Reading a Nanobody Interface One Round at a Time

The target is secreted Ly-6/uPAR domain-containing protein 2 from Vulpes.

Target sequence: MRLLLGLLLAAALSLEPARALSCHQCKGFGGCLHPSTCPWGSNYCVSIATRVPFSVIDMPLVTKSCYSGCPDIATLGLGPHVSIVCCQFSLCNTD

Starting nanobody, with both chains numbered sequentially as shown: EVQLVESGGGVVQPGGSLRLSCVASRINVDMSIMAWYRQTPGNQRDWLATIIHAGITNYADSVKGRFTVSRDNAKNTVYLQMNSLRPEDTALYYCRDAFTNYWGQGTLVTVSS

Here is the predicted structure of the unmutated complex.
Amino acid sequence: MRLLLGLLLAAALSLEPARALSCHQCKGFGGCLHPSTCPWGSNYCVSIATRVPFSVIDMPLVTKSCYSGCPDIATLGLGPHVSIVCCQFSLCNTD
Amino acid sequence: EVQLVESGGGVVQPGGSLRLSCVASRINVDMSIMAWYRQTPGNQRDWLATIIHAGITNYADSVKGRFTVSRDNAKNTVYLQMNSLRPEDTALYYCRDAFTNYWGQGTLVTVSS
């Protein structure tokens, strides 16, 4: 009885809690940080950085969010001034 | 679920103009990469134009100078302004959010004499 109860308690304590992915969700020149819980079904934290051509602001505009996938930049006709970085653990989309 | 609804297609004479709309749900178009494609019968979808969060755009060579992609963040809508239309622009037009594998039903554009 005690050994079985101990095994059940140990198994319960070793269960990882189900967690929704958390990512930074924000927009800012040069970067930003704003922790937020992602909608269900999000698999990636993403950071999109772009330099605005002919801008007086010499910093990339950065957008961070939760997404269900990580797109291949080559299939979207995007130029070399755009970068996309994806990762799959909470709050990994830092500056 | 992400939903994208295209509208604004129709029949137009060569040299004419149309404005297509793509209303998005469950994503913010200003936080995403939005793109337009078209498909003719028996062919794969061709990429036409992309707009990203900074308002930066890029176009396929076949439509550059004739088509303009834009967005209205308050309406969560992406537009494709099509000018100087040609019969070869006849196709089913789709918008896409780059991060999902969702496509709308499309909106038909017919350019005929």

Every structure and every binding outcome below was computed, not measured, so each effect on binding should be read as a prediction.

1. The first parent was the starting design, and the mutations were T50->S + I52->Y, both in the binder's CDR2 loop. The side chain of binder T50 hydrogen-bonded to the backbone of target L76 and lay against L78. Binder I52 rested on target T50, L78 and V82. The predicted binding call for T50->S + I52->Y was a loss, so the parent stayed. The variant's pose was too uncertain for new contacts to be read. Tyrosine is much bulkier than isoleucine and may have fitted poorly there, though the pair cannot be separated.

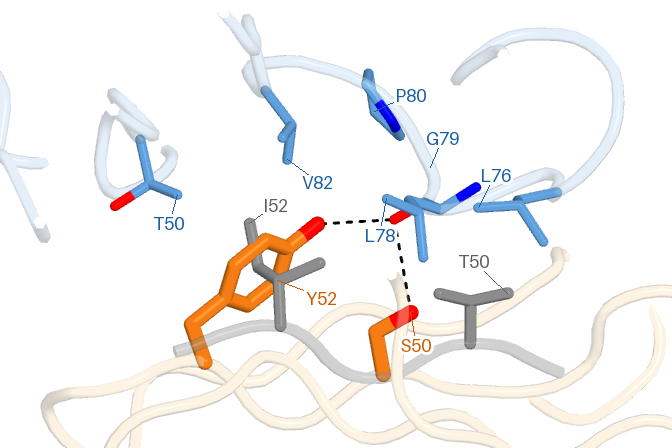
Close-up of T50->S and I52->Y with target residues T50, L76, L78, G79, P80 and V82; old side chains are gray, new ones orange and the target's residues blue. Each close-up shows one of several predicted models, with close polar atoms joined by dashes; the text follows the consensus of the predictions, so the two can differ.

2. The next mutations were S32->N + I33->M, in the binder's CDR1. S32 only grazed target Y67, while I33 sat among I48, L76, L78 and I84, a largely greasy patch. S32->N + I33->M was predicted to make the binder bind the target worse, and the parent was kept. Again the model could not place the variant reliably, so its contacts explain nothing. Methionine's longer side chain may have suited the space less well than isoleucine's.

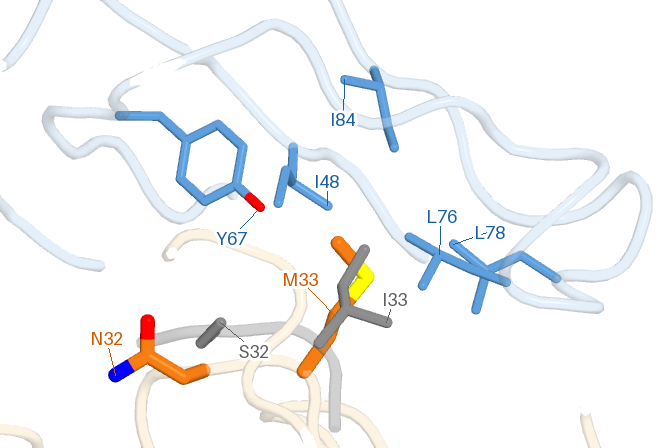
Close-up of S32->N and I33->M with target residues I48, Y67, L76, L78 and I84.

3. Round 3 combined I56->V in CDR2 with F99->S in CDR3. I56 touched target V52 and P53. F99 spread over V46, I48, Y67 and P71, and its backbone hydrogen-bonded to S68 and to the backbone of G69. Following I56->V + F99->S, the binder was predicted to bind the target far more tightly, and both mutations were carried forward. V56 kept only P53. S99 kept Y67, and its backbone now paired with the backbone of S68 instead of G69. Binder M31 also moved its backbone hydrogen bond from Y67 to T63. The side chains at both positions touched less than before, so contacts alone do not explain the gain; serine's small size may have allowed the new backbone pairing.

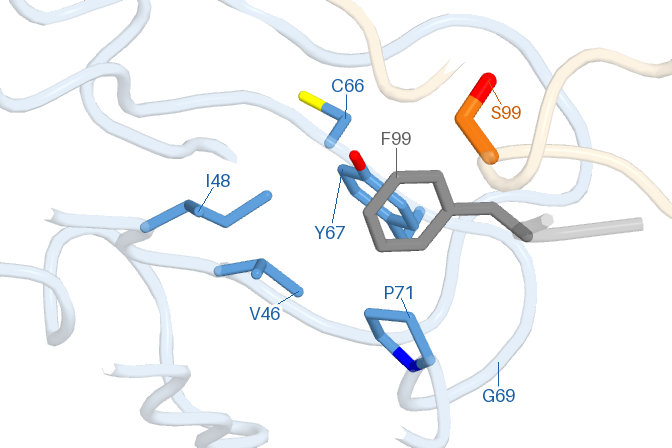
Close-up of F99->S with target residues V46, I48, C66, Y67, G69 and P71.

4. The mutations here were V56->I + S99->M. In the new parent, V56 touched target P53, and S99 touched Y67 while its backbone paired with S68. Against the target, the V56->I + S99->M variant was predicted to perform far worse than the parent, which therefore stayed. I56 now met target T50, and M99 covered V46, I48, Y67 and P71 while its backbone returned to G69. This closely resembled the arrangement seen with F99. A large greasy side chain at 99 may favor that less productive placement, although V56->I could have contributed.

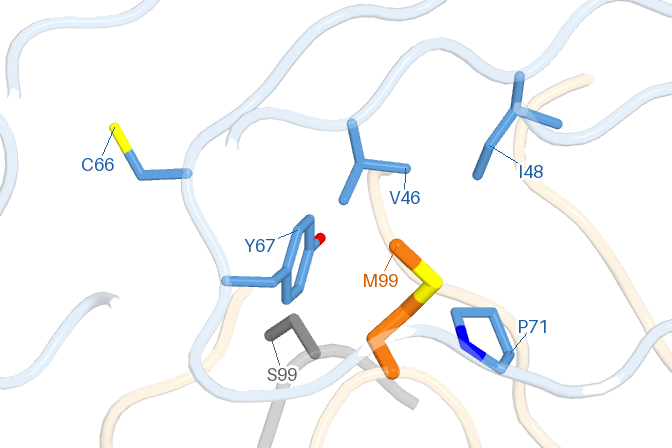
Close-up of S99->M with target residues V46, I48, C66, Y67 and P71.

5. Round 5 paired H53->S in CDR2 with S99->D in CDR3. H53 contacted target K27, I48, L61 and T63, and its side chain hydrogen-bonded to the backbones of I48 and L61. S99 had its Y67 contact and S68 backbone pairing. According to the prediction, the H53->S + S99->D variant bound the target far worse than the parent, and neither mutation was kept. S53 merely brushed target T50 and L61. D99 formed a salt bridge with K27 and a hydrogen bond to T63, but binder D30 lost its own salt bridge with K27. Serine is probably too small to replace the histidine's contacts, and the new acid mostly moved a charge pairing that already existed.

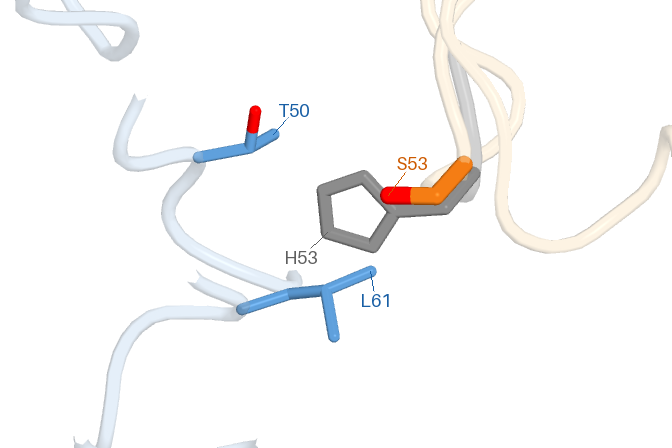
Close-up of H53->S with target residues T50 and L61, the old binder laid onto the new pose.

6. Next came N58->Y + S99->I, in CDR2 and CDR3. The side chain of N58 hydrogen-bonded to the backbone of target G77; S99 was as before. The predicted binding call for N58->Y + S99->I was a large loss, so the parent remained. Y58 turned to target L78 and V82. I99 still met Y67 but no longer paired with S68, and binder M31 lost its backbone bond to T63. Bulkier, nonpolar isoleucine may have disturbed the backbone pairing, but the share due to N58->Y is unknown.

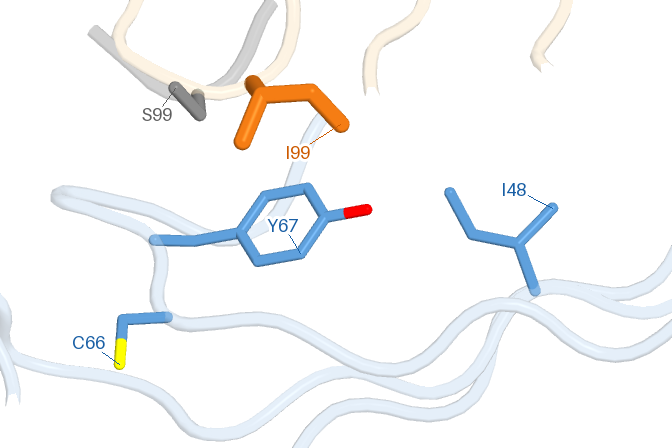
Close-up of S99->I with target residues I48, C66 and Y67.

7. The mutations were I52->D + N58->E, both in CDR2. I52 lay against target T50 and V82, and N58 hydrogen-bonded to the backbone of G77. I52->D + N58->E was predicted to make the binder bind the target better, and both were carried forward. D52 kept its contact with target T50 and added a hydrogen bond to it. E58 lost the bond to G77 and only skimmed G77, G79 and H81. Aspartate can hydrogen-bond to a polar threonine where isoleucine's side chain cannot, which may have helped; the contacts give E58 no clear credit.

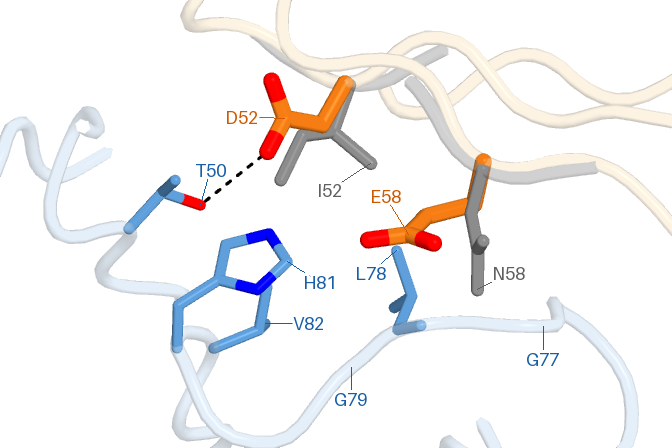
Close-up of I52->D and N58->E with target residues T50, G77, L78, G79, H81 and V82.

8. Round 8 joined I33->V in CDR1 to T100->I in CDR3. I33 touched target I48 and L78, and T100 barely reached S68. Following I33->V + T100->I, the binder was predicted to bind the target more tightly, and the pair became part of the parent. V33 kept L78 but gave up I48. I100 came no closer to S68 than T100 had, while binder V56 gained target V52. These small changes do not explain the improvement.

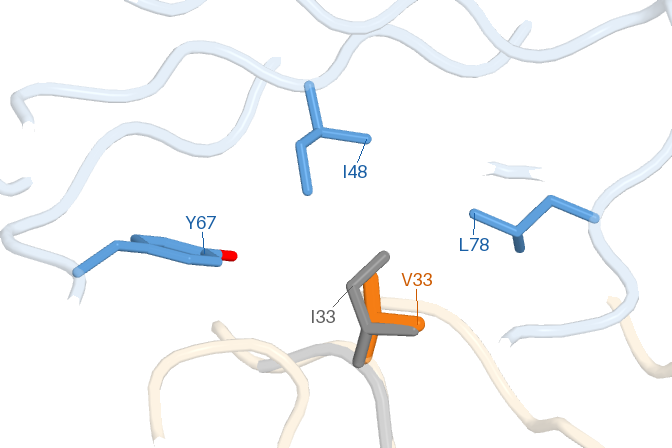
Close-up of I33->V with target residues I48, Y67 and L78.

9. The mutations were A54->I in CDR2 and A98->T in CDR3. A54 nestled against target T50 and L61, and A98 against L76. Against the target, the A54->I + A98->T variant was predicted to perform far worse than the parent, which was retained. No dependable placement emerged, so there were no new contacts to interpret. Both replacements are larger than alanine, and a tight fit may not have tolerated them.

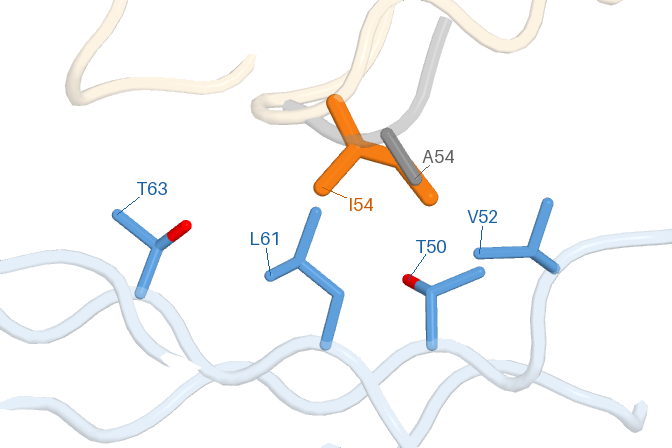
Close-up of A54->I with target residues T50, V52, L61 and T63.

10. Two CDR1 positions changed together, D30->R + A35->G. D30 made a salt bridge with target K27 and a backbone hydrogen bond to it; A35 hardly met L76. According to the prediction, the D30->R + A35->G variant bound the target far worse than the parent, so both were dropped. Its pose could not be trusted. The likeliest reason is charge: arginine would replace an attraction to positive K27 with a repulsion.

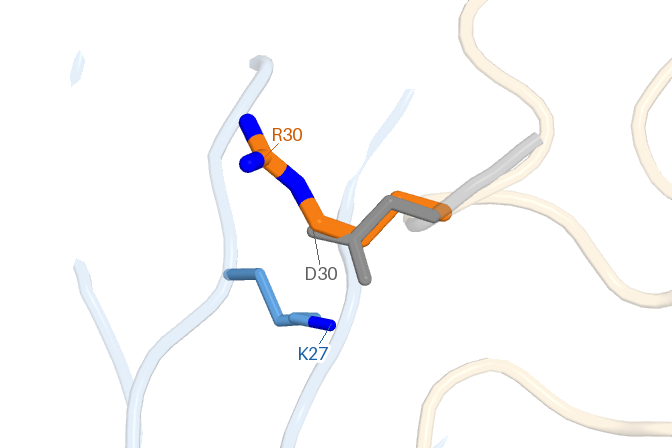
Close-up of D30->R with target residue K27, the variant laid onto the earlier design's pose.

11. Here V56->P in CDR2 joined I100->W in CDR3. V56 now touched target T50, V52, P53 and H81, whereas I100 only grazed S68. The predicted binding call for V56->P + I100->W was a large loss, and the parent stood. P56 kept just T50 and P53. W100 reached P39, G41, S42 and S68, with a backbone hydrogen bond to S68. Meanwhile D30 lost its salt bridge with K27 and M31 its backbone bond to T63. The bulky tryptophan may have gained its contacts at the expense of those.

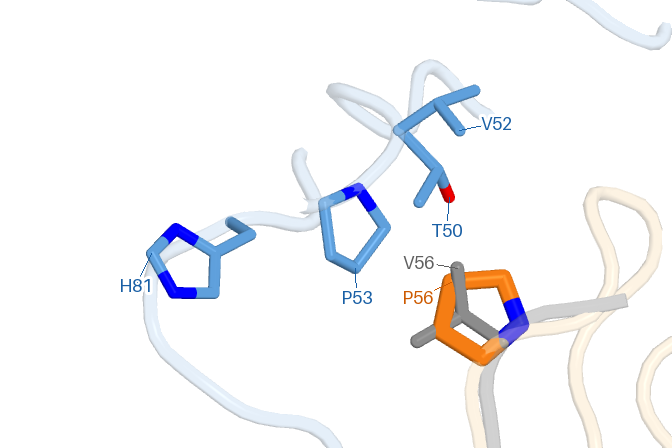
Close-up of V56->P with target residues T50, V52, P53 and H81.

12. The mutations were M31->Y in CDR1 and S99->W in CDR3. M31 lay on target C26 and K27, with a backbone hydrogen bond to T63; S99 had Y67 and its S68 pairing. M31->Y + S99->W was predicted to make the binder bind the target far worse, so the parent was unchanged. Y31 touched C26, K27 and T63 but lost the backbone bond. W99 covered V46, I48 and Y67 without pairing to S68. Two large aromatic rings added surface contact, yet their size may have cost both backbone bonds.

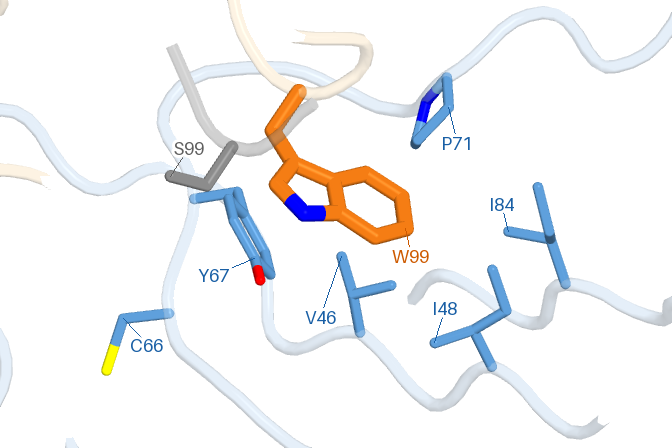
Close-up of S99->W with target residues V46, I48, C66, Y67, P71 and I84.

13. Round 13 tested H53->Y in CDR2 with S99->G in CDR3. H53 touched target K27, I48, L61 and T63, with side-chain hydrogen bonds to the backbones of I48 and L61 and a backbone bond to K27. S99 was as before. Following H53->Y + S99->G, the binder was predicted to bind the target far less tightly, and the parent was kept. Y53 added target T50 and bonds to the backbones of A49 and T50, but lost the backbone bond to K27. G99 kept the S68 pairing without the Y67 contact. Binder D52, A54 and V56 all drew away from target T50, perhaps displaced by the larger tyrosine.

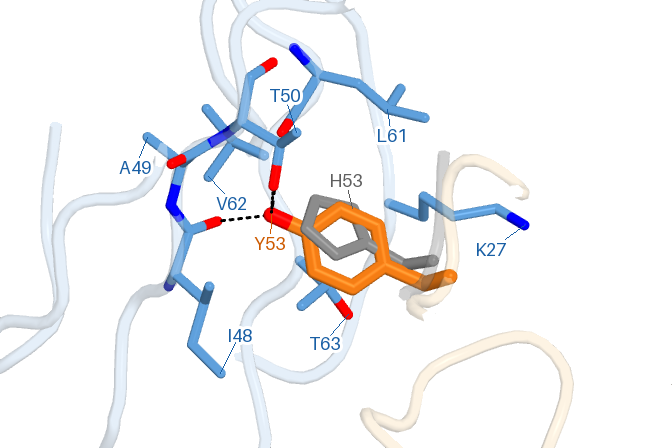
Close-up of H53->Y with target residues K27, I48, A49, T50, L61, V62 and T63.

14. Neighboring CDR3 residues changed in A98->N + S99->R. A98 rested on target L76, and S99 on Y67 with its S68 pairing. Against the target, the A98->N + S99->R variant was predicted to perform worse than the parent, and neither change was adopted. N98 added Y67. R99 kept the S68 pairing and gained contact and a hydrogen bond with S65. Elsewhere, V33 left L78 and framework residue Y37 lost its side-chain bond to the backbone of T75. The added local contacts do not account for the loss.

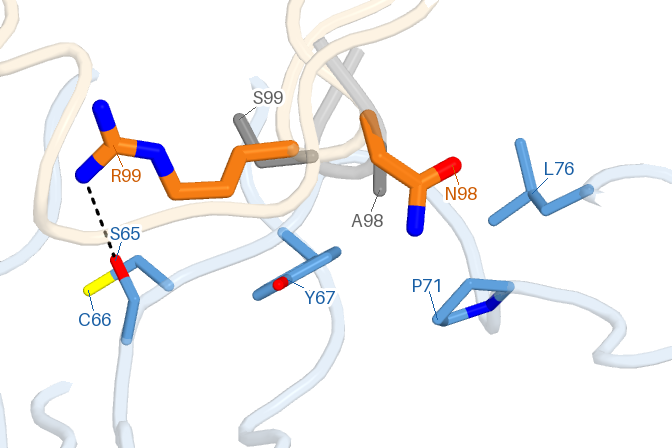
Close-up of A98->N and S99->R with target residues S65, C66, Y67, P71 and L76.

15. The mutations were D30->S in CDR1 and A98->T in CDR3. D30 held target K27 through a salt bridge and a backbone hydrogen bond, and A98 touched L76. According to the prediction, the D30->S + A98->T variant bound the target far worse than the parent, which stayed in place. S30 kept the backbone bond but not the salt bridge, and T98 still met L76. Losing the negative charge opposite K27 is a plausible cause, though A98->T may share it.

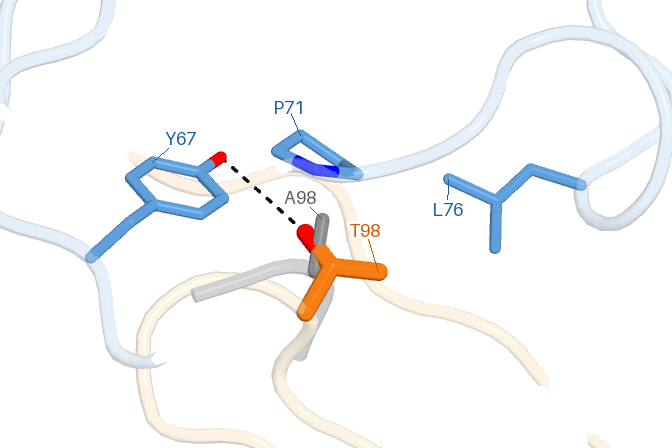
Close-up of A98->T with target residues Y67, P71 and L76.

16. This round brought V56->M in CDR2 and S99->T in CDR3. V56 touched target T50, V52, P53 and H81; S99 had Y67 and its S68 pairing. The predicted binding call for V56->M + S99->T was a large loss, so the parent was kept. M56 retained only P53, and T99 merely skimmed I48, S65, C66 and Y67, without the backbone pairing. Even threonine, polar but slightly larger than serine, may have been too big at 99.

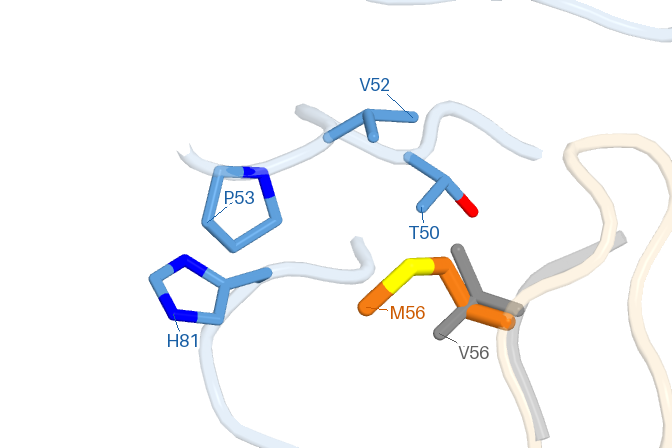
Close-up of V56->M with target residues T50, V52, P53 and H81.

The overall best was the parent set in round 8. It carries I33->V, I52->D, I56->V, N58->E, F99->S and T100->I, and is predicted to bind far better than the starting design.

Final sequence: EVQLVESGGGVVQPGGSLRLSCVASRINVDMSVMAWYRQTPGNQRDWLATIDHAGVTEYADSVKGRFTVSRDNAKNTVYLQMNSLRPEDTALYYCRDASINYWGQGTLVTVSS

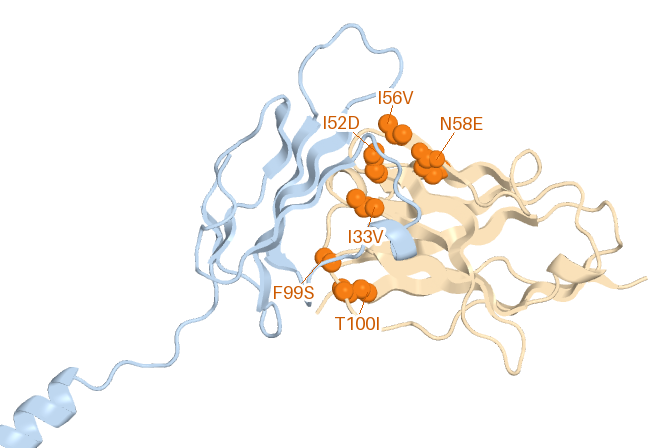
The whole final complex, with the target pale blue, the binder pale orange and the side chains that differ from the start shown as orange spheres.

What this target wants from a binder

Mutations always came in pairs, so these lessons are what the predictions favor, not isolated effects.

At binder 99, they favor serine, touching target Y67 while its backbone pairs with S68. Designs with large, charged or even slightly altered side chains there did worse. Glycine and arginine kept the pairing and still lost, so pairing alone is not enough.

At 30, they favor an acid facing target K27. Both serine and arginine accompanied large losses, and a positive charge here is best avoided.

At 53, histidine is favored: it reaches K27, I48, L61 and T63. Serine gave up most of that contact, while tyrosine added contacts without a better prediction.

Around target T50, the favored CDR2 set is aspartate at 52, small alanine at 54 and compact valine at 56. Glutamate at 58 arrived with the aspartate, so its own value is unclear. Binder T50 is worth keeping for its bond to the backbone of L76.

Near target L76 and L78, small nonpolar residues are favored: valine at 33 and alanine at 98. Threonine or asparagine at 98 appeared only in losing pairs. Methionine at 31 and isoleucine at 100 also belong to the best design, whereas aromatic replacements there accompanied large losses.

Above all, more contact did not reliably mean better predicted binding. The predictions favor small, well-placed side chains and a preserved K27 salt bridge over added bulk.